Shaping a nanobody against a helix-turn-helix regulator

A protein surface that mixes charged side chains, greasy side chains and exposed backbone poses a chemical problem. A binder gains by covering the greasy parts, but each polar group it buries loses water and needs a new partner. The target here, a bacterial helix-turn-helix transcriptional regulator, presents such a surface across its helices and loops. All structures below are computed, and each outcome is an assessment of a modelled interface rather than a measurement.

Target sequence: MIVANTKLLKTERVKRGLSKTDLAKKLGVNHSVIVRVEQAKGTSPRTAKAICDFFNLPFEELFTIVEQPSGR

Starting nanobody: QVQLVESGGGLVQAGGSLRLSCAASGFTISDSQPAWYRQAPGKEREWVAAISSDGGTTRYADSVKGRFTISRDNAKNTVYLQMNSLKPEDTAVYYCNVNRFGESGGFRSYWGQGTQVTVSA

Structure prediction before any mutation:
């Protein structure tokens, strides 16, 4: 499961003057995707890469891979 | 048309300093988060440093922390990398990168041609 460093991500978004809706538009994703990411929900590799590319930061700065809490 | 041009590379002795520049044209860098990357022969390109759009946040790879400083001059539309205490391991082609996002998620990645840095023992 790919989980964001939510403090860093929120800080970088806010410093650019972007709402969650604004960031979602920039990335070409639904607003709910950004909401879930900033709540430390799991996200997809494609979404994580788009966020890293937007902020020009490596994956390890913005995300952590963690074990899922339940087996599916 | 967007163009990034790196300069300031060269041959330097270990322990020396170089300052790289990345001049942007065709867009204003003030809304972007530029980064420096490098690629040594036979290795994959690696991220070195990034700077936020307002310049208030800088990030560095562990291998360069304390030795390299990224900065920007929005009036000159230019990003800099000050490299101090250079080591032979720092030998690489250094690239400036800017990623641009359009209004509806249009993504474009722009890279300069690179500037060679060679650090001799």
């Amino acid at each position: 499961m790919i989980v964001a460093n939510t403090k860093l991500l929120k800080t970088e978004r806010v410093k650019r003057g972007l709402s969650k809706t604004d960031l979602a538009k920039k990335l070409g994703v639904n607003h709910s995707v950004i909401v879930r990411v900033e709540q430390a929900k799991g996200t997809s590799p494609r979404t994580a890469k788009a966020i890293c590319d937007f902020f020009n930061l490596p994956f390890e700065e913005l995300f952590t891979i963690v074990e899922q809490p339940s087996g599916r | 048309q967007v163009q990034l041009v790196e300069s300031g590379g060269g041959l330097v002795q270990a322990g020396g300093s170089l300052r790289l520049s990345c001049a942007a044209s065709g867009f204003t860098i003030s809304d972007s988060q530029p980064a420096w990357y490098r690629q040594a022969p036979g290795k994959e390109r690696e991220w070195v440093a990034a700077i936020s759009s307002d310049g208030g946040t800088t990030r560095y790879a562990d291998s360069v922390k304390g030795r390299f400083t990224i900065s920007r001059d929005n009036a000159k539309n230019t990003v800099y990398l000050q490299m101090n205490s250079l080591k032979p391991e720092d030998t690489a082609v250094y690239y400036c990168n800017v990623n641009r996002f359009g209004e509806s998620g249009g993504f474009r990645s722009y890279w300069g041609q690179g500037t060679q840095v060679t650090v001799s023992a």

Residues are numbered sequentially along each chain, not by an antibody scheme. At the start, the binder's Q33, Y37, W47 and N97 form hydrogen bonds around target N56, while its R59 forms a salt bridge with target E61. Every substitution is in the binder, and each mutant is compared with the template, the best design so far.

D54Y+F101Y is predicted to be deleterious. In the template, binder D54 in CDR2 only grazes target K15, whereas F101 in CDR3 rests against target K26, L27, D53 and F54. The mutant cannot be placed reliably on the target, so its contacts are unknown and neither tyrosine can be singled out.

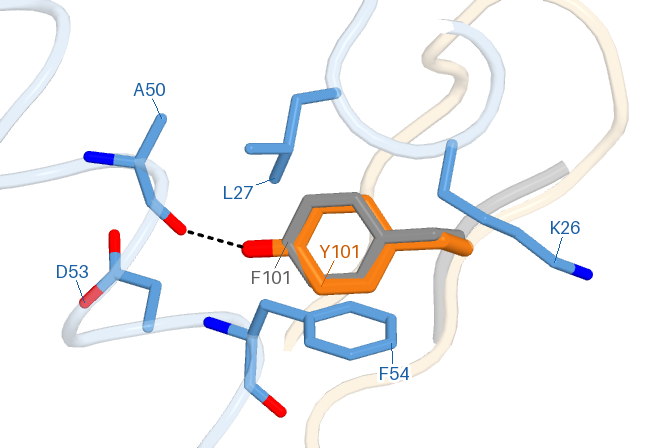
F101Y beside target K26, L27, D53 and F54, with the old side chain in gray, the new one in orange and target residues in blue. Only one of the repeated predictions is pictured each time, with dashes for its possible hydrogen bonds; the text follows the consensus of the predictions, so the two can differ.

Q33N+A50V is predicted to be advantageous. In CDR1, the shorter amide keeps the hydrogen bond to target R16, and the backbone bond to target N56 survives. Its bond to the target's main chain moves from F55 to F54, and it now lies against F55. In CDR2, alanine hardly reaches target N56 and L57, but valine meets both, plausibly filling a small gap. Either change could supply the gain, and both enter the template.

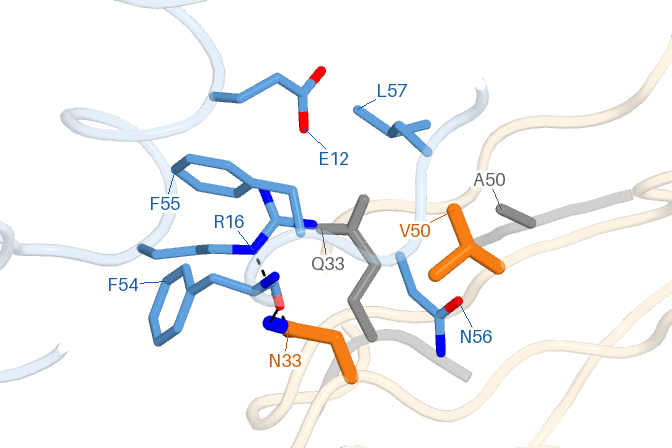
Q33N and A50V with target R16, F54, F55, N56 and L57.

For N33Y+N99V, the prediction is strongly damaging. Binder N33 bonds to target R16 and the F54 backbone, and N99 in CDR3 bonds to the backbone of target D53. Tyrosine is much bulkier than asparagine, and valine has no side-chain hydrogen-bonding group. No dependable complex emerges, perhaps because these polar links are disrupted.

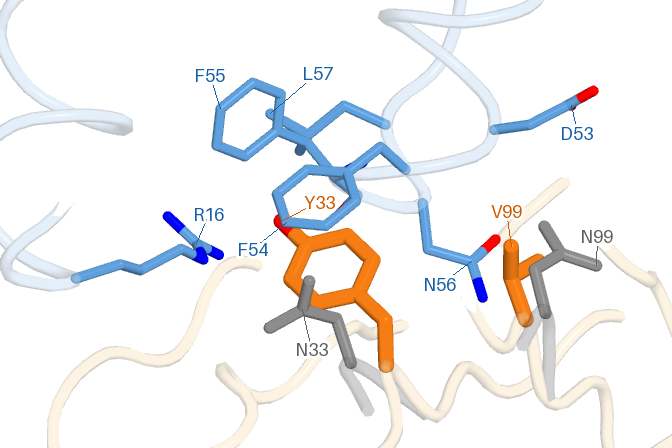
N33Y and N99V laid onto the template's pose, near target R16, D53, F54 and N56.

P34S+G102L is predicted to be highly deleterious. Binder P34 in CDR1 only brushes target N56, and G102 in CDR3 is similarly marginal to target K25 and K26. Such faint contacts do not explain why the mutant lacks a credible pose. Proline restricts a backbone and glycine permits unusual turns, so altered loop shape is one possibility.

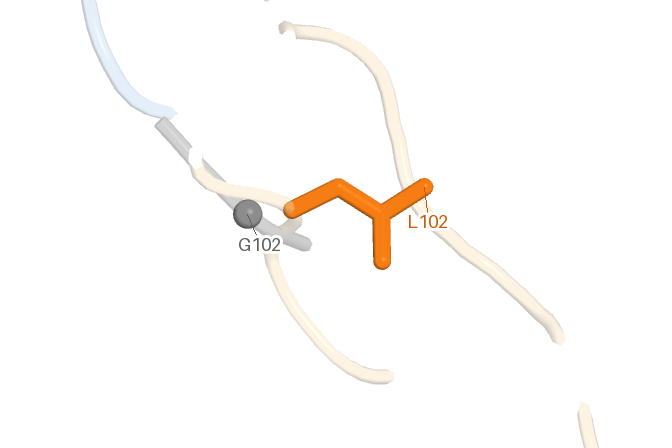
G102L laid onto the template's pose, with no target residue close enough to be drawn.

F101K+G105Y is predicted to be strongly beneficial. Binder G105 in CDR3 offers only a backbone hydrogen bond to target K25. Tyrosine instead lies against target V29, R46 and A50 and bonds to the R46 backbone, a setting suited to a broad ring with a polar tip. K101 gives up most of the phenylalanine's contacts, while binder F107 gains target L27, A50 and F54. The loop seems to redistribute its rings over more of the greasy surface, outweighing the loss of the bond between binder N33 and target R16. The pair is carried forward.

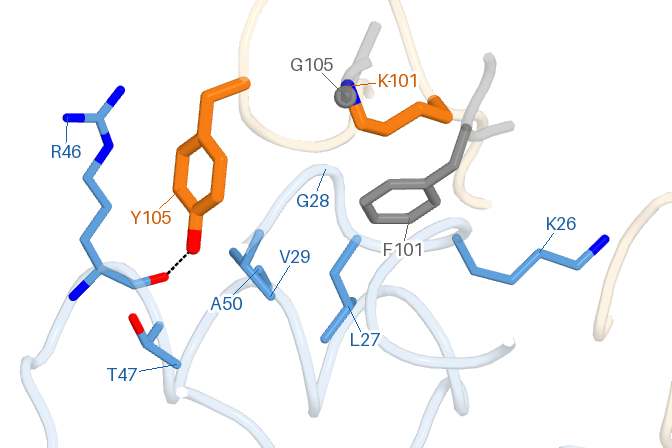
G105Y and F101K with the old binder laid onto the new pose, near target L27, V29, R46 and A50.

The prediction for K101R+Y105K is deleterious. Binder R101 adds a hydrogen bond to the backbone of target K26 and contacts L27. K105, however, gives up the tyrosine's contacts and brings a positive charge close to target R46. Lost packing and repulsion are likely causes, although arginine's own effect is not separated.

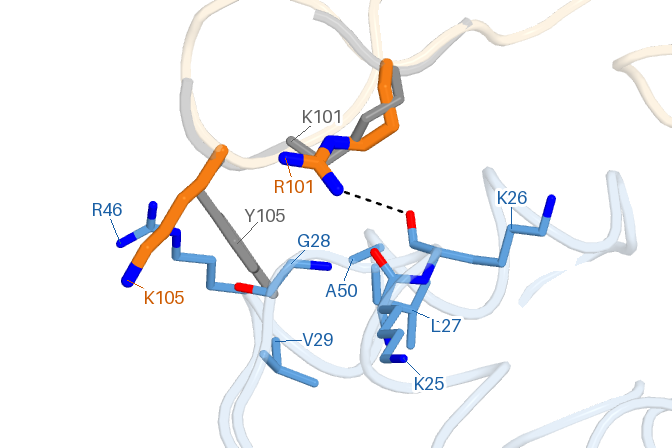
Y105K and K101R with target K26, L27, V29, R46 and A50.

A35Q alone is predicted to be severely damaging. Binder A35 in CDR1 sits directly against target N56, and with glutamine the binding mode becomes uncertain. Because other binder residues already surround N56, there is probably room for a methyl group but not a long amide.

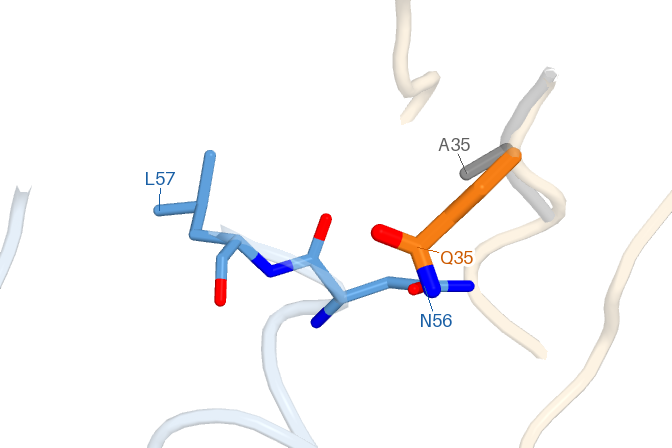
A35Q laid onto the template's pose, beside target N56 and L57.

N33M+T57I is predicted to be very deleterious. Binder M33 touches target R16, F54 and F55 but loses asparagine's hydrogen bond to the F54 backbone. In CDR2, I57 extends threonine's contact with target K15 to R16, while binder S52 loses its hold on R16. Extra nonpolar contact appears to be a poor exchange for a polar partner here, though the two substitutions cannot be judged separately.

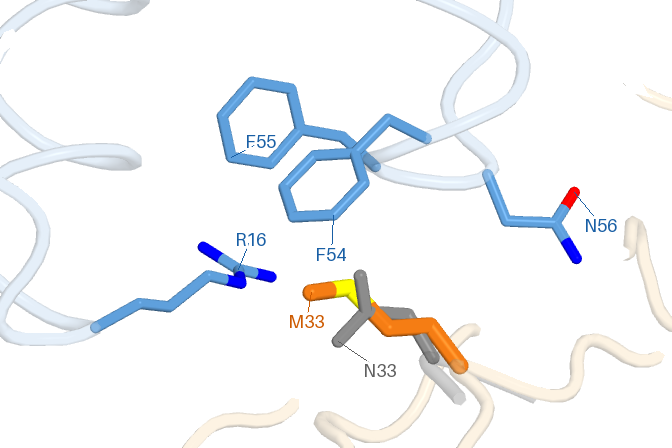
N33M with target R16, F54, F55 and N56.

P34Y+S52D is also predicted to be damaging, though less severely. Binder Y34 remains as peripheral to target N56 as proline. D52 in CDR2 touches target R16 as serine does, without forming the salt bridge that their charges might suggest. Binder N33 even regains its bond to R16 and its contact with target F55, so the contacts leave this result unexplained.

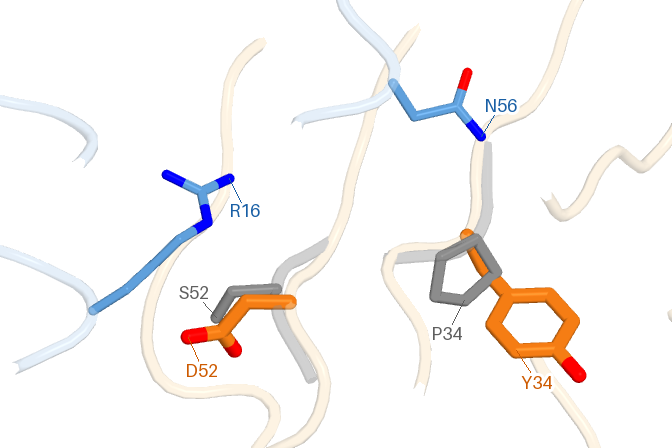
S52D and P34Y with target R16 and N56.

N33L+N99Y is predicted to be strongly deleterious. The binder's two asparagines bond to the target backbone at F54 and D53, respectively. Leucine cannot make such a bond, and tyrosine holds its hydroxyl much farther out. The mutant yields no trustworthy pose, consistent with a need for compact polar groups at one or both positions.

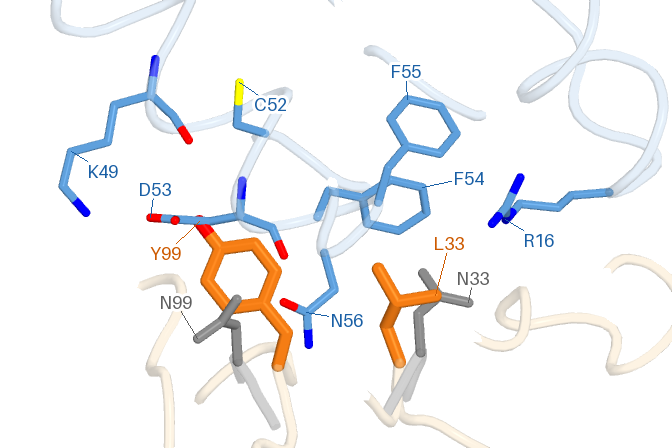
N99Y and N33L laid onto the template's pose, near target R16, D53, F54 and F55.

With N33Y+R59L, the predicted effect is severely damaging. In this template, binder R59 in CDR2 lies along target L8 and L57 and forms salt bridges with E12 and E61. Arginine suits that setting by combining a hydrocarbon stem with a charged tip, and leucine offers only hydrocarbon. The complex is not reliably modelled, but N33Y could account for that by itself.

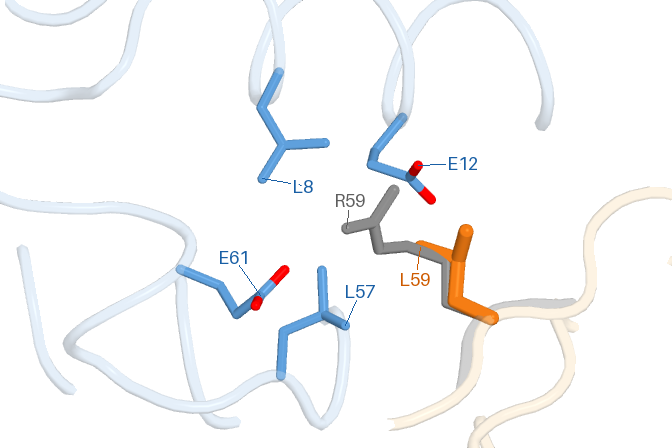
R59L laid onto the template's pose, near target L8, E12, L57 and E61.

T57A is predicted to be beneficial. Alanine preserves the binder's contact with target K15, so threonine's hydroxyl and extra bulk seem dispensable. Elsewhere, binder N33 recovers its bond to target R16, while R59 loses its salt bridge to target E12. The smaller residue may let the surfaces settle together more comfortably, but this exchange of contacts does not establish the cause. A57 joins the template.

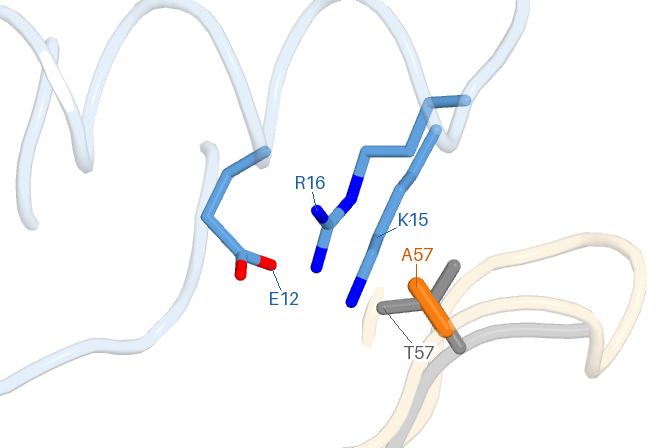
T57A with target E12, K15 and R16.

N99S+F107H is predicted to be highly damaging. Binder S99 retains both the backbone bond and the contact with target D53. In CDR3, H107 keeps target D53 and F54 but loses L27 and A50, and binder K101 also leaves L27. A smaller, more polar ring probably covers this greasy patch poorly, although serine may contribute to the loss.

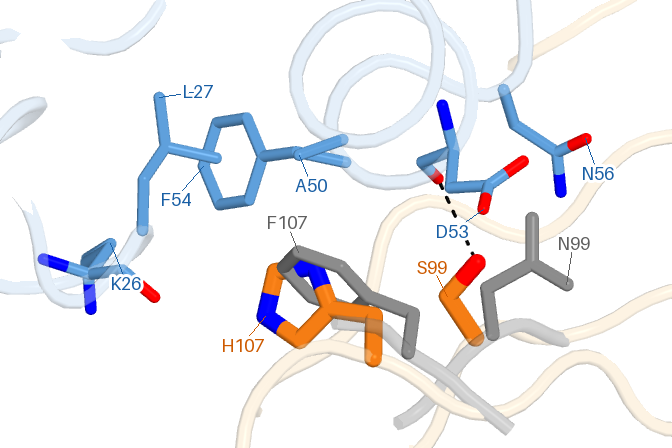
F107H and N99S with target L27, A50, D53 and F54.

For R59H+Y105A, the prediction is strongly deleterious. Histidine is shorter than binder R59 and usually uncharged, making it an unlikely salt-bridge partner for target E61. Alanine removes the ring that covers target V29, R46 and A50. No convincing pose is found, and either loss might be responsible.

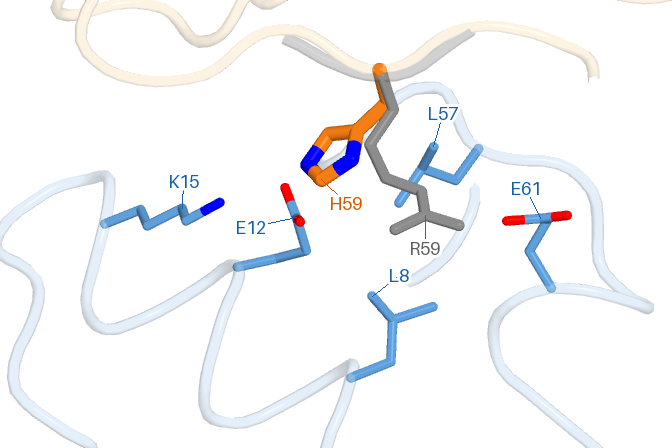
R59H laid onto the template's pose, near target L8, L57 and E61.

K101Y is predicted to be severely deleterious. Binder K101 contacts just target L27, whereas tyrosine also reaches D53 and F54 and bonds to the backbone of A50 and F54. Yet binder Y105 loses its packing against target V29 and R46, and N99 loses its packing against D53. The added ring apparently competes with its neighbours, showing how a residue can gain contacts at the expense of the whole loop.

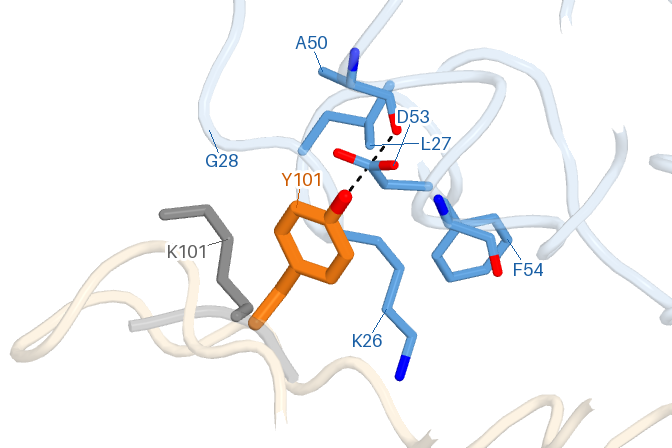
K101Y with target L27, A50, D53 and F54.

N33W is predicted to be very damaging. Tryptophan spreads over target R16, F54 and F55 but loses the hydrogen bonds to R16 and the F54 backbone. Binder S52 and A57 also lose contact with target R16 and K15, respectively. This single substitution suggests that the position needs a compact polar group and that bulk disturbs nearby CDR2.

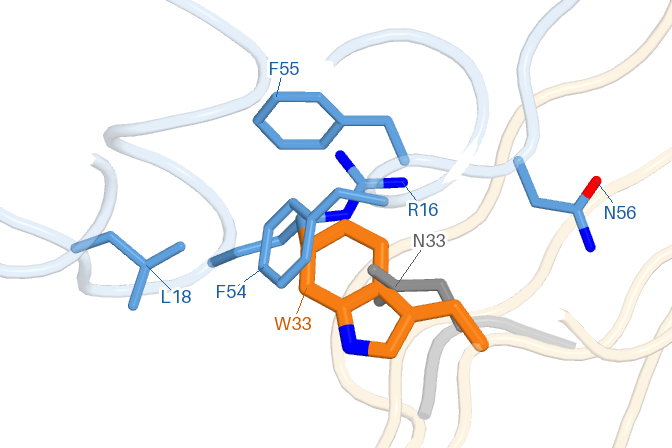
N33W with target R16, F54, F55 and N56.

The best design overall carries Q33N+A50V+T57A+F101K+G105Y. It is predicted to be strongly advantageous relative to the start, and its interface is modelled with confidence.

Final nanobody: QVQLVESGGGLVQAGGSLRLSCAASGFTISDSNPAWYRQAPGKEREWVAVISSDGGATRYADSVKGRFTISRDNAKNTVYLQMNSLKPEDTAVYYCNVNRKGESYGFRSYWGQGTQVTVSA

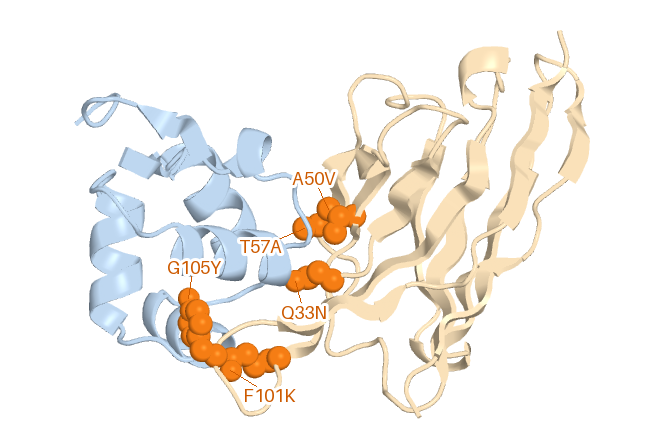
The whole final complex, with the target in pale blue, the binder in pale orange and side chains that differ from the start as orange spheres.

The predictions favor a closely fitted polar centre. Binder Y37, W47 and N97 bond to target N56, with small A35 and V50 fitting alongside, while binder N33 and N99 bond to the target backbone at F54 and D53. On one flank, they favor a small residue at binder 57 beside target K15, and retain arginine at 59 to span target L8, L57 and E61. On the other, they favor aromatic Y105 and F107 over the patch formed by target L27, V29, A50 and F54, with flexible K101 leaving them room. Support is most direct at binder 33, 35, 57 and 101, where single substitutions are available. The changes to avoid are bulk at 33 or 35, a competing ring at 101 and, on the evidence of paired substitutions, a more polar ring at 107 or a positive charge beside target R46.